# A helical minibinder against the antiterminator BglG

The binder covers a mixed surface on BglG, a transcriptional antiterminator from Actinomycetaceae. Several target helices and a loop present aromatic and aliphatic side chains interspersed with charged ones. The 72-residue binder lays its second helix across this surface, with further contacts from the following loop and third helix.

Target sequence: MIQSAARVLRVFNNNAVLVSIDGVENVLAGRGIGFGKRPGDTIPAGDAQRQFIEASPDKIDFLTSANALDPQLVATVTEAVELANHVIKDLDPSVYVVLVDHMAFAVQRHRDGYVIHNKLVDEIKVAFTAEFTAAELMVHYVNQKLELELPRDEAAFIALHLNAARTGATVKQPLSEANKLGVIVDLILSELSIDAHVQMDELLFAVNGFITRIHAGIWRKNATTSVIETMLRDEFAVARRVITHIAGSDVSPTKIAREAAYLAVFLHGWRQGTESDHAS

Starting binder sequence: MSLKEELKIVYEELKKASEKNKDKMSFSMTSLFADLAFLARFFLDEGVDEDEADRELIDQMKKLISEIEKLS

Predicted starting complex, target first:
Amino acid sequence: MIQSAARVLRVFNNNAVLVSIDGVENVLAGRGIGFGKRPGDTIPAGDAQRQFIEASPDKIDFLTSANALDPQLVATVTEAVELANHVIKDLDPSVYVVLVDHMAFAVQRHRDGYVIHNKLVDEIKVAFTAEFTAAELMVHYVNQKLELELPRDEAAFIALHLNAARTGATVKQPLSEANKLGVIVDLILSELSIDAHVQMDELLFAVNGFITRIHAGIWRKNATTSVIETMLRDEFAVARRVITHIAGSDVSPTKIAREAAYLAVFLHGWRQGTESDHAS
Amino acid sequence: MSLKEELKIVYEELKKASEKNKDKMSFSMTSLFADLAFLARFFLDEGVDEDEADRELIDQMKKLISEIEKLS
Repeated sequence: MIQSAARVLRVFNNNAVLVSIDGVENVLAGRGIGFGKRPGDTIPAGDAQRQFIEASPDKIDFLTSANALDPQLVATVTEAVELANHVIKDLDPSVYVVLVDHMAFAVQRHRDGYVIHNKLVDEIKVAFTAEFTAAELMVHYVNQKLELELPRDEAAFIALHLNAARTGATVKQPLSEANKLGVIVDLILSELSIDAHVQMDELLFAVNGFITRIHAGIWRKNATTSVIETMLRDEFAVARRVITHIAGSDVSPTKIAREAAYLAVFLHGWRQGTESDHAS
Repeated sequence: MSLKEELKIVYEELKKASEKNKDKMSFSMTSLFADLAFLARFFLDEGVDEDEADRELIDQMKKLISEIEKLS
């Protein structure tokens, strides 16, 4: 009797199936695991080519629409995901099938001439650097192997999926975090009347650092706060609004001012780096 | 018309075109629709008003609408 056998509920493709194991839905992944299977069949428990992952309704719906994909494409995307897994090292095995199928669909639609653009690419890169680095590796590998030109926008989208998988969230959650970073940066640019920017990575990185520290409950002291407020009035006013936006209105004005002083000094120096040497 | 108003109008047009033609849409069109619709809904709810970067999302949706309507 195969007591740890998995009962097939749905076949996504030759390499992925939705199964029930003791009443719990799982996705099994492995070369050929779905070949010749039908709902109601059983798959013996074996570990050599299987991954057990808990399925979500969104992943099930997406995989259900999958048809048999080009074997070379699937093999290449699988290799890319394996490379990313070596880099990031914290990937939940449950995400493997979803990433392979997501990436395979991105490649297929690109071959069909469809392009997706994401306005938050730089924000995602800064907020989720580990995931974005892994996603860039995947995209570069696929582009080289299949002679494609998938854009960085696809790497950003993959990074959201990687982060969501690592944290057990939906893709909306990391996208919302990246959007918050973008909103704050836009506020800074608007308040300082900066339309063009060549040092945006530096600003994004700094602002993300303030967000991360404040959300972790870390508030720094600053003995120079009053001097900075007086000497850097414009930058301090902007910085105070930014820190208030990050922290919320329930936080002490003193804590906000101290962090705002750090940000004001950064903005002052960064702002000069965006101006030409011809300024007079 | 504001960019946010245009985003909303184009998103609604995309949904209508997709629903009308869903039996004819390719895998690639369906995949692109799902991602663009997700982004559009997200930025309508959480996006910054009058962000010029939303123009590219609007243009992508208009292009997909045009391709879907060729299926009729």

All structures and binding effects described here are computed, not measured. Each mutant is made from, and compared with, the best design so far, called the parent sequence. Mutations always refer to the binder.

## D51N

With D51N, binding is predicted to deteriorate versus the parent sequence. In the binder's loop, D51 forms a salt bridge with target K119, despite lying near the like-charged target D186. Neutral asparagine keeps no steady contact, and binder D54 also loses its bridge to K119. Losing these ion pairs probably outweighs any relief from repulsion, so D51 stays.

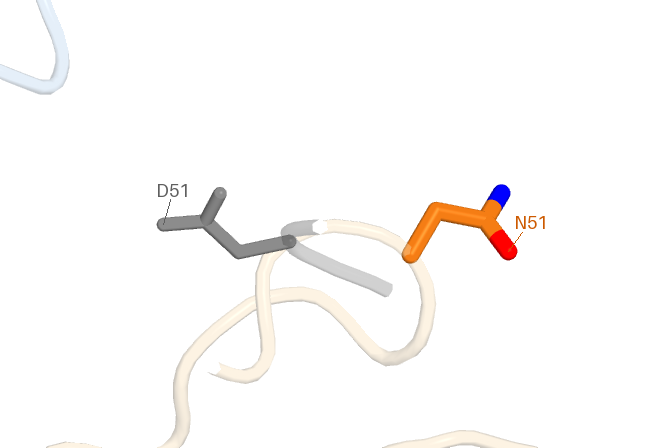
D51N, with the old binder laid onto the new pose, the old side chain gray and the new one orange; target residues, blue in close-ups, are too distant to appear here. Each close-up shows one of several predicted models, with close polar atoms joined by dashes; the text goes by what most predictions agree on, which may be fewer bonds.

## F38L+F42V

The prediction for F38L+F42V is improved binding to the target. Both positions lie on the second helix. L38 retains the phenylalanine's contacts with target V171, K172 and L175, while V42 keeps K172, L175 and N179 but gives up S176. Binder L39 now reaches target L175, and binder D45 pairs with target K172. Smaller side chains may let the helix settle closer, although their separate contributions are unknown. Both mutations enter the parent sequence.

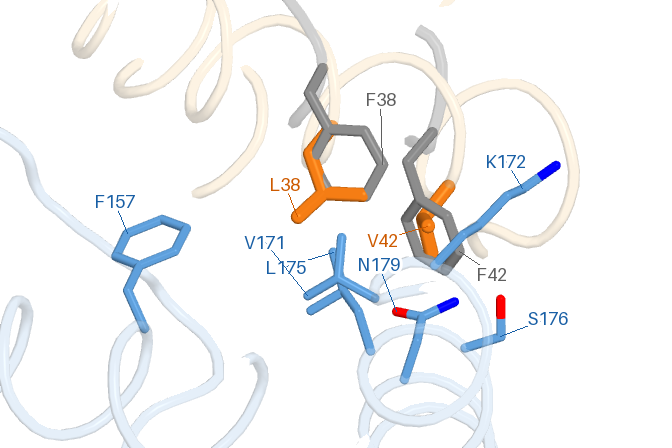
F38L+F42V beside target F157, V171, K172, L175, S176 and N179.

## M29N

M29N leaves the binder's predicted hold on the target looser. On the second helix, methionine rests against target Y114, whereas asparagine hydrogen-bonds to it. A bond that must compete with water may be poor compensation for nonpolar contact with the tyrosine. M29 is retained.

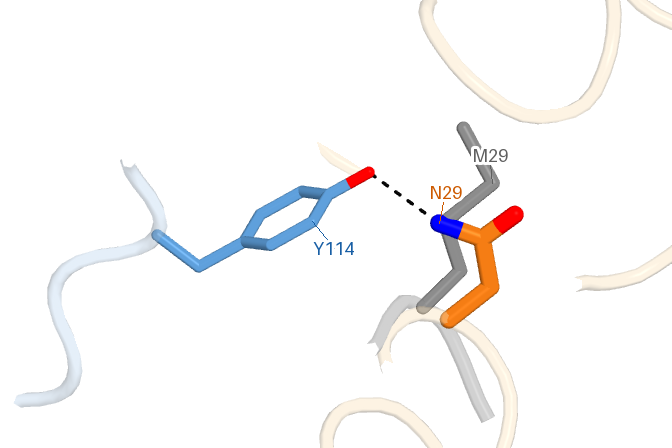
M29N beside target Y114.

## S28D

With S28D, predicted binding deteriorates sharply. Serine, on the second helix, fits against target R109, D112 and Y114 and hydrogen-bonds to D112. The mutant cannot be placed reliably, but a likely cause is that aspartate brings a larger, negatively charged group up against another carboxylate. S28 remains.

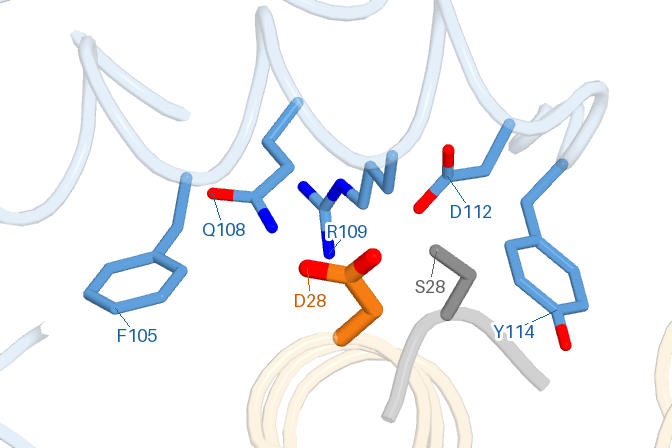
S28D with target F105, Q108, R109, D112 and Y114.

## F27I

Modelling F27I gives improved binding to the target. Phenylalanine, on the second helix, touches target S65 and F105; isoleucine keeps F105 in this model. Binder S28 gains a hydrogen bond to the backbone of target R109, and binder E56 meets target H117. The more compact side chain may allow its neighbours to seat better. I27 is carried forward.

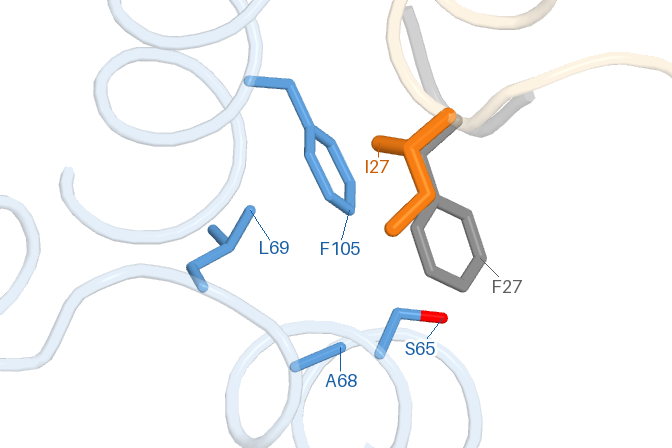
F27I near target S65, A68, L69 and F105.

## F43E+D51Y

F43E+D51Y leaves the predicted hold about as it was. On the second helix, position 43 trades packing against target K119, L120 and N179 for a salt bridge to K119. Loop position 51 does roughly the reverse, giving up its K119 bridge to lie against target V183 and D186. The exchanges may offset each other, and neither is adopted.

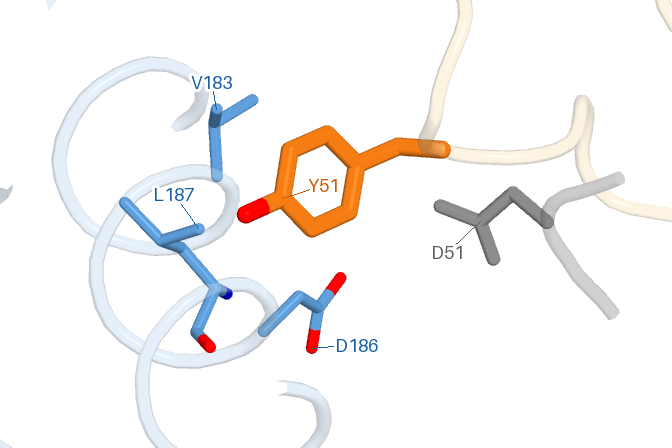
D51Y near target V183, D186 and L187, with the old binder laid onto the new pose.

## F43S+D45K

With F43S+D45K, computed binding falls far below that of the parent sequence. No dependable pose emerges. Serine is too small to reproduce the contacts of F43 with target K119, L120 and N179, and lysine puts a positive charge where the loop's D45 paired with target K172. Either change could be responsible, and both are discarded.

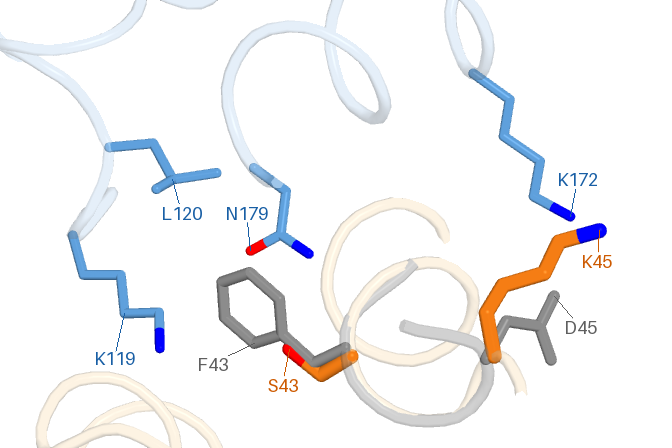
F43S+D45K laid onto the earlier design's pose, with target K119, L120, K172 and N179.

## L38F

The prediction for L38F is severely impaired binding. The restored phenylalanine touches target V171, K172 and L175, as leucine does, and adds F157. The contacts alone do not explain the loss, though the rigid ring may hinder seating of the helix. Leucine is strongly preferred in this background and stays.

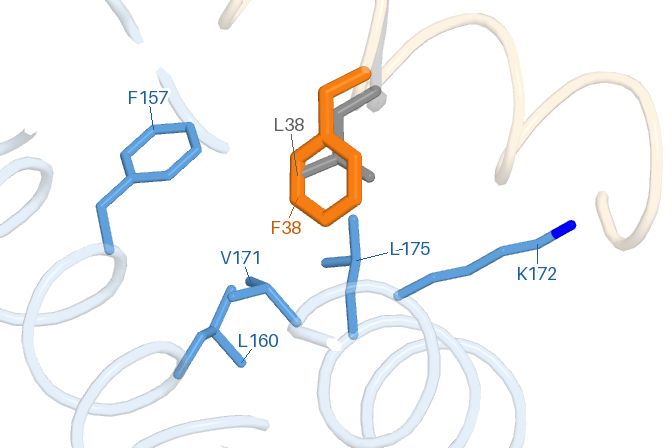
L38F among target F157, L160, V171, K172 and L175.

## D35I+Q60N

D35I+Q60N leaves the predicted hold much looser. In the parent sequence, D35 on the second helix bridges to target R109 and lies against I116 and F157, while Q60 on the third helix hydrogen-bonds to the backbone of target H117. The mutant's placement is uncertain. Isoleucine cannot pair with arginine, and the shorter asparagine may fall short of the backbone, but the two effects cannot be separated. Neither mutation is kept.

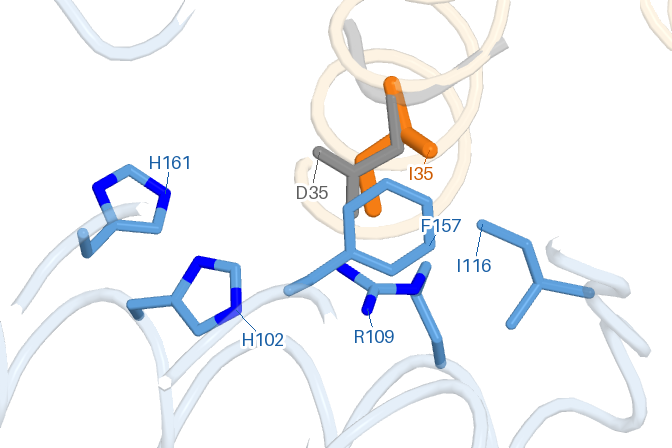
D35I with target H102, R109, I116, F157 and H161.

## E52Q

With E52Q, binding is predicted to improve over the parent sequence. The loop glutamate has no steady partner. Glutamine makes a backbone hydrogen bond with target K119, hydrogen-bonds to N179 and lies against N179 and V183. Binder E50 also reaches V183, although a few other contacts lapse, including the bond from binder E46 to target S176. Removing a negative charge near target D186 plausibly helps the loop settle. Q52 joins the parent sequence.

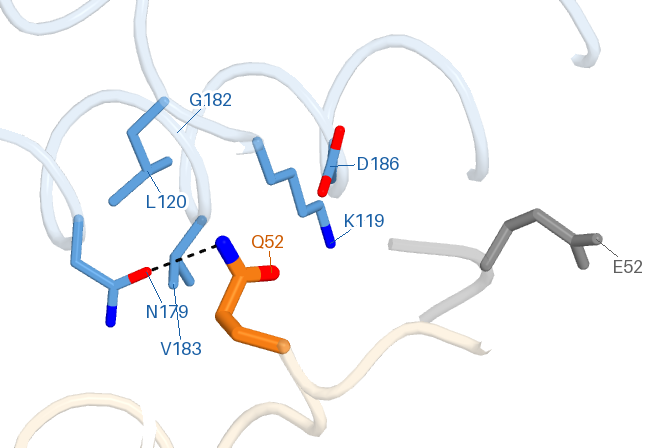
E52Q near target K119, N179, V183 and D186, with the old binder laid onto the new pose.

## I27R+D45P

Modelling I27R+D45P gives impaired binding to the target. Isoleucine, which touches target S65 and F105 in the current parent sequence, gives way to an arginine lying against target F62 and F105. Proline removes the loop's salt bridge to target K172. Both that loss and a charge among aromatic rings could be costly, and the pair is dropped.

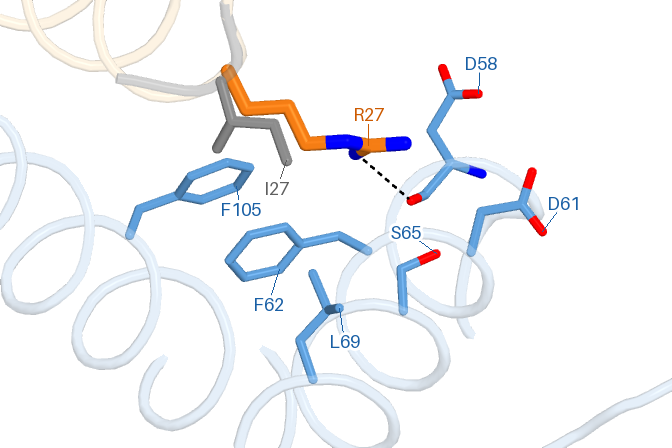
I27R near target D58, D61, F62, S65, L69 and F105.

## I27R+L39M

I27R+L39M leaves the predicted hold looser than in the parent sequence. Arginine now hydrogen-bonds to target S65 while still touching F105. On the second helix, methionine keeps the leucine's contacts with target F157 and L175 and adds N118, but binder Q52 loses its bond to target N179. Two weaker mutants share R27, which casts suspicion on it without isolating its effect. I27 and L39 stay.

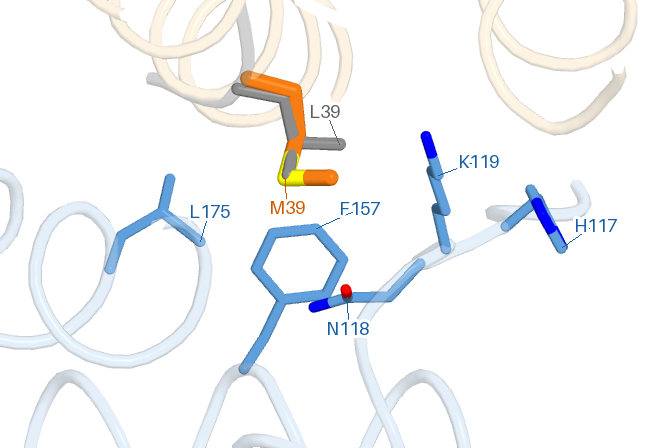
L39M near target H117, N118, K119, F157 and L175.

## R41E

With R41E, predicted binding holds roughly steady. The arginine, on the second helix, only grazes target K172. Glutamate rests against that lysine without forming a salt bridge, which may be why reversing the charge matters so little. The parent sequence is unchanged.

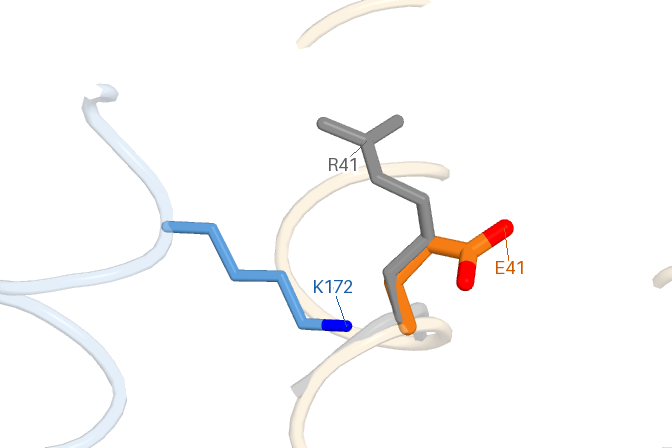
R41E beside target K172.

## L39I+A53R

The prediction for L39I+A53R is impaired binding. Isoleucine keeps target F157 but loses L175. In the loop, alanine hardly meets target K119, whereas arginine lies against K119, L120 and G182 and forms salt bridges with target E123 and D186. Meanwhile, binder Q52 loses its bond to target N179, and both it and binder E50 leave target V183. The new ion pairs apparently fail to repay the lost contacts, and neither mutation is adopted.

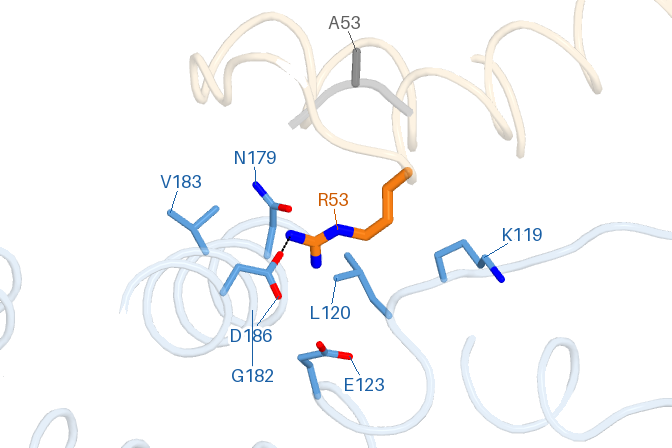
A53R near target K119, L120, E123, G182 and D186, with the old binder laid onto the new pose.

## The resulting design

The best design carries F27I+F38L+F42V+E52Q. It is predicted to bind far better than the starting binder, with a confidently modelled interface.

Final binder sequence: MSLKEELKIVYEELKKASEKNKDKMSISMTSLFADLALLARVFLDEGVDEDQADRELIDQMKKLISEIEKLS

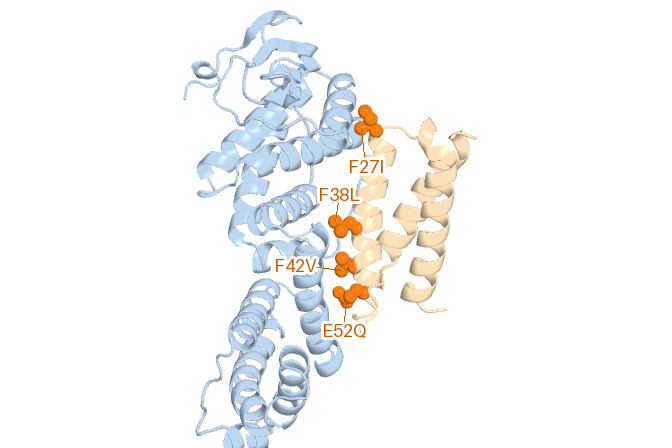
The whole final complex, with the target pale blue, the binder pale orange and side chains that differ from the start as orange spheres.

## What this target wants from a binder

The predictions favor moderately sized aliphatic side chains along the binder's second helix: I27 against target F105, and L38, L39 and V42 around target L175. The preference for leucine over phenylalanine at 38 is especially strong. Binder L32 and L36 cover target I116, though neither is varied here, and methionine is preferred to asparagine at 29.

Among polar positions, the models favor a small, neutral serine at 28 beside target D112 and a neutral glutamine at 52 beside target N179. They also support keeping binder D35 opposite target R109, D45 opposite K172 and Q60 at the H117 backbone, although that evidence comes only from double mutants. Position 41 tolerates either charge.

The predictions argue against aspartate at 28, an aromatic ring at 38 and removal of the charge at 51 on its own, and more tentatively against arginine at 27. On this surface, added contacts or salt bridges do not guarantee better computed binding, particularly when existing contacts are lost in exchange.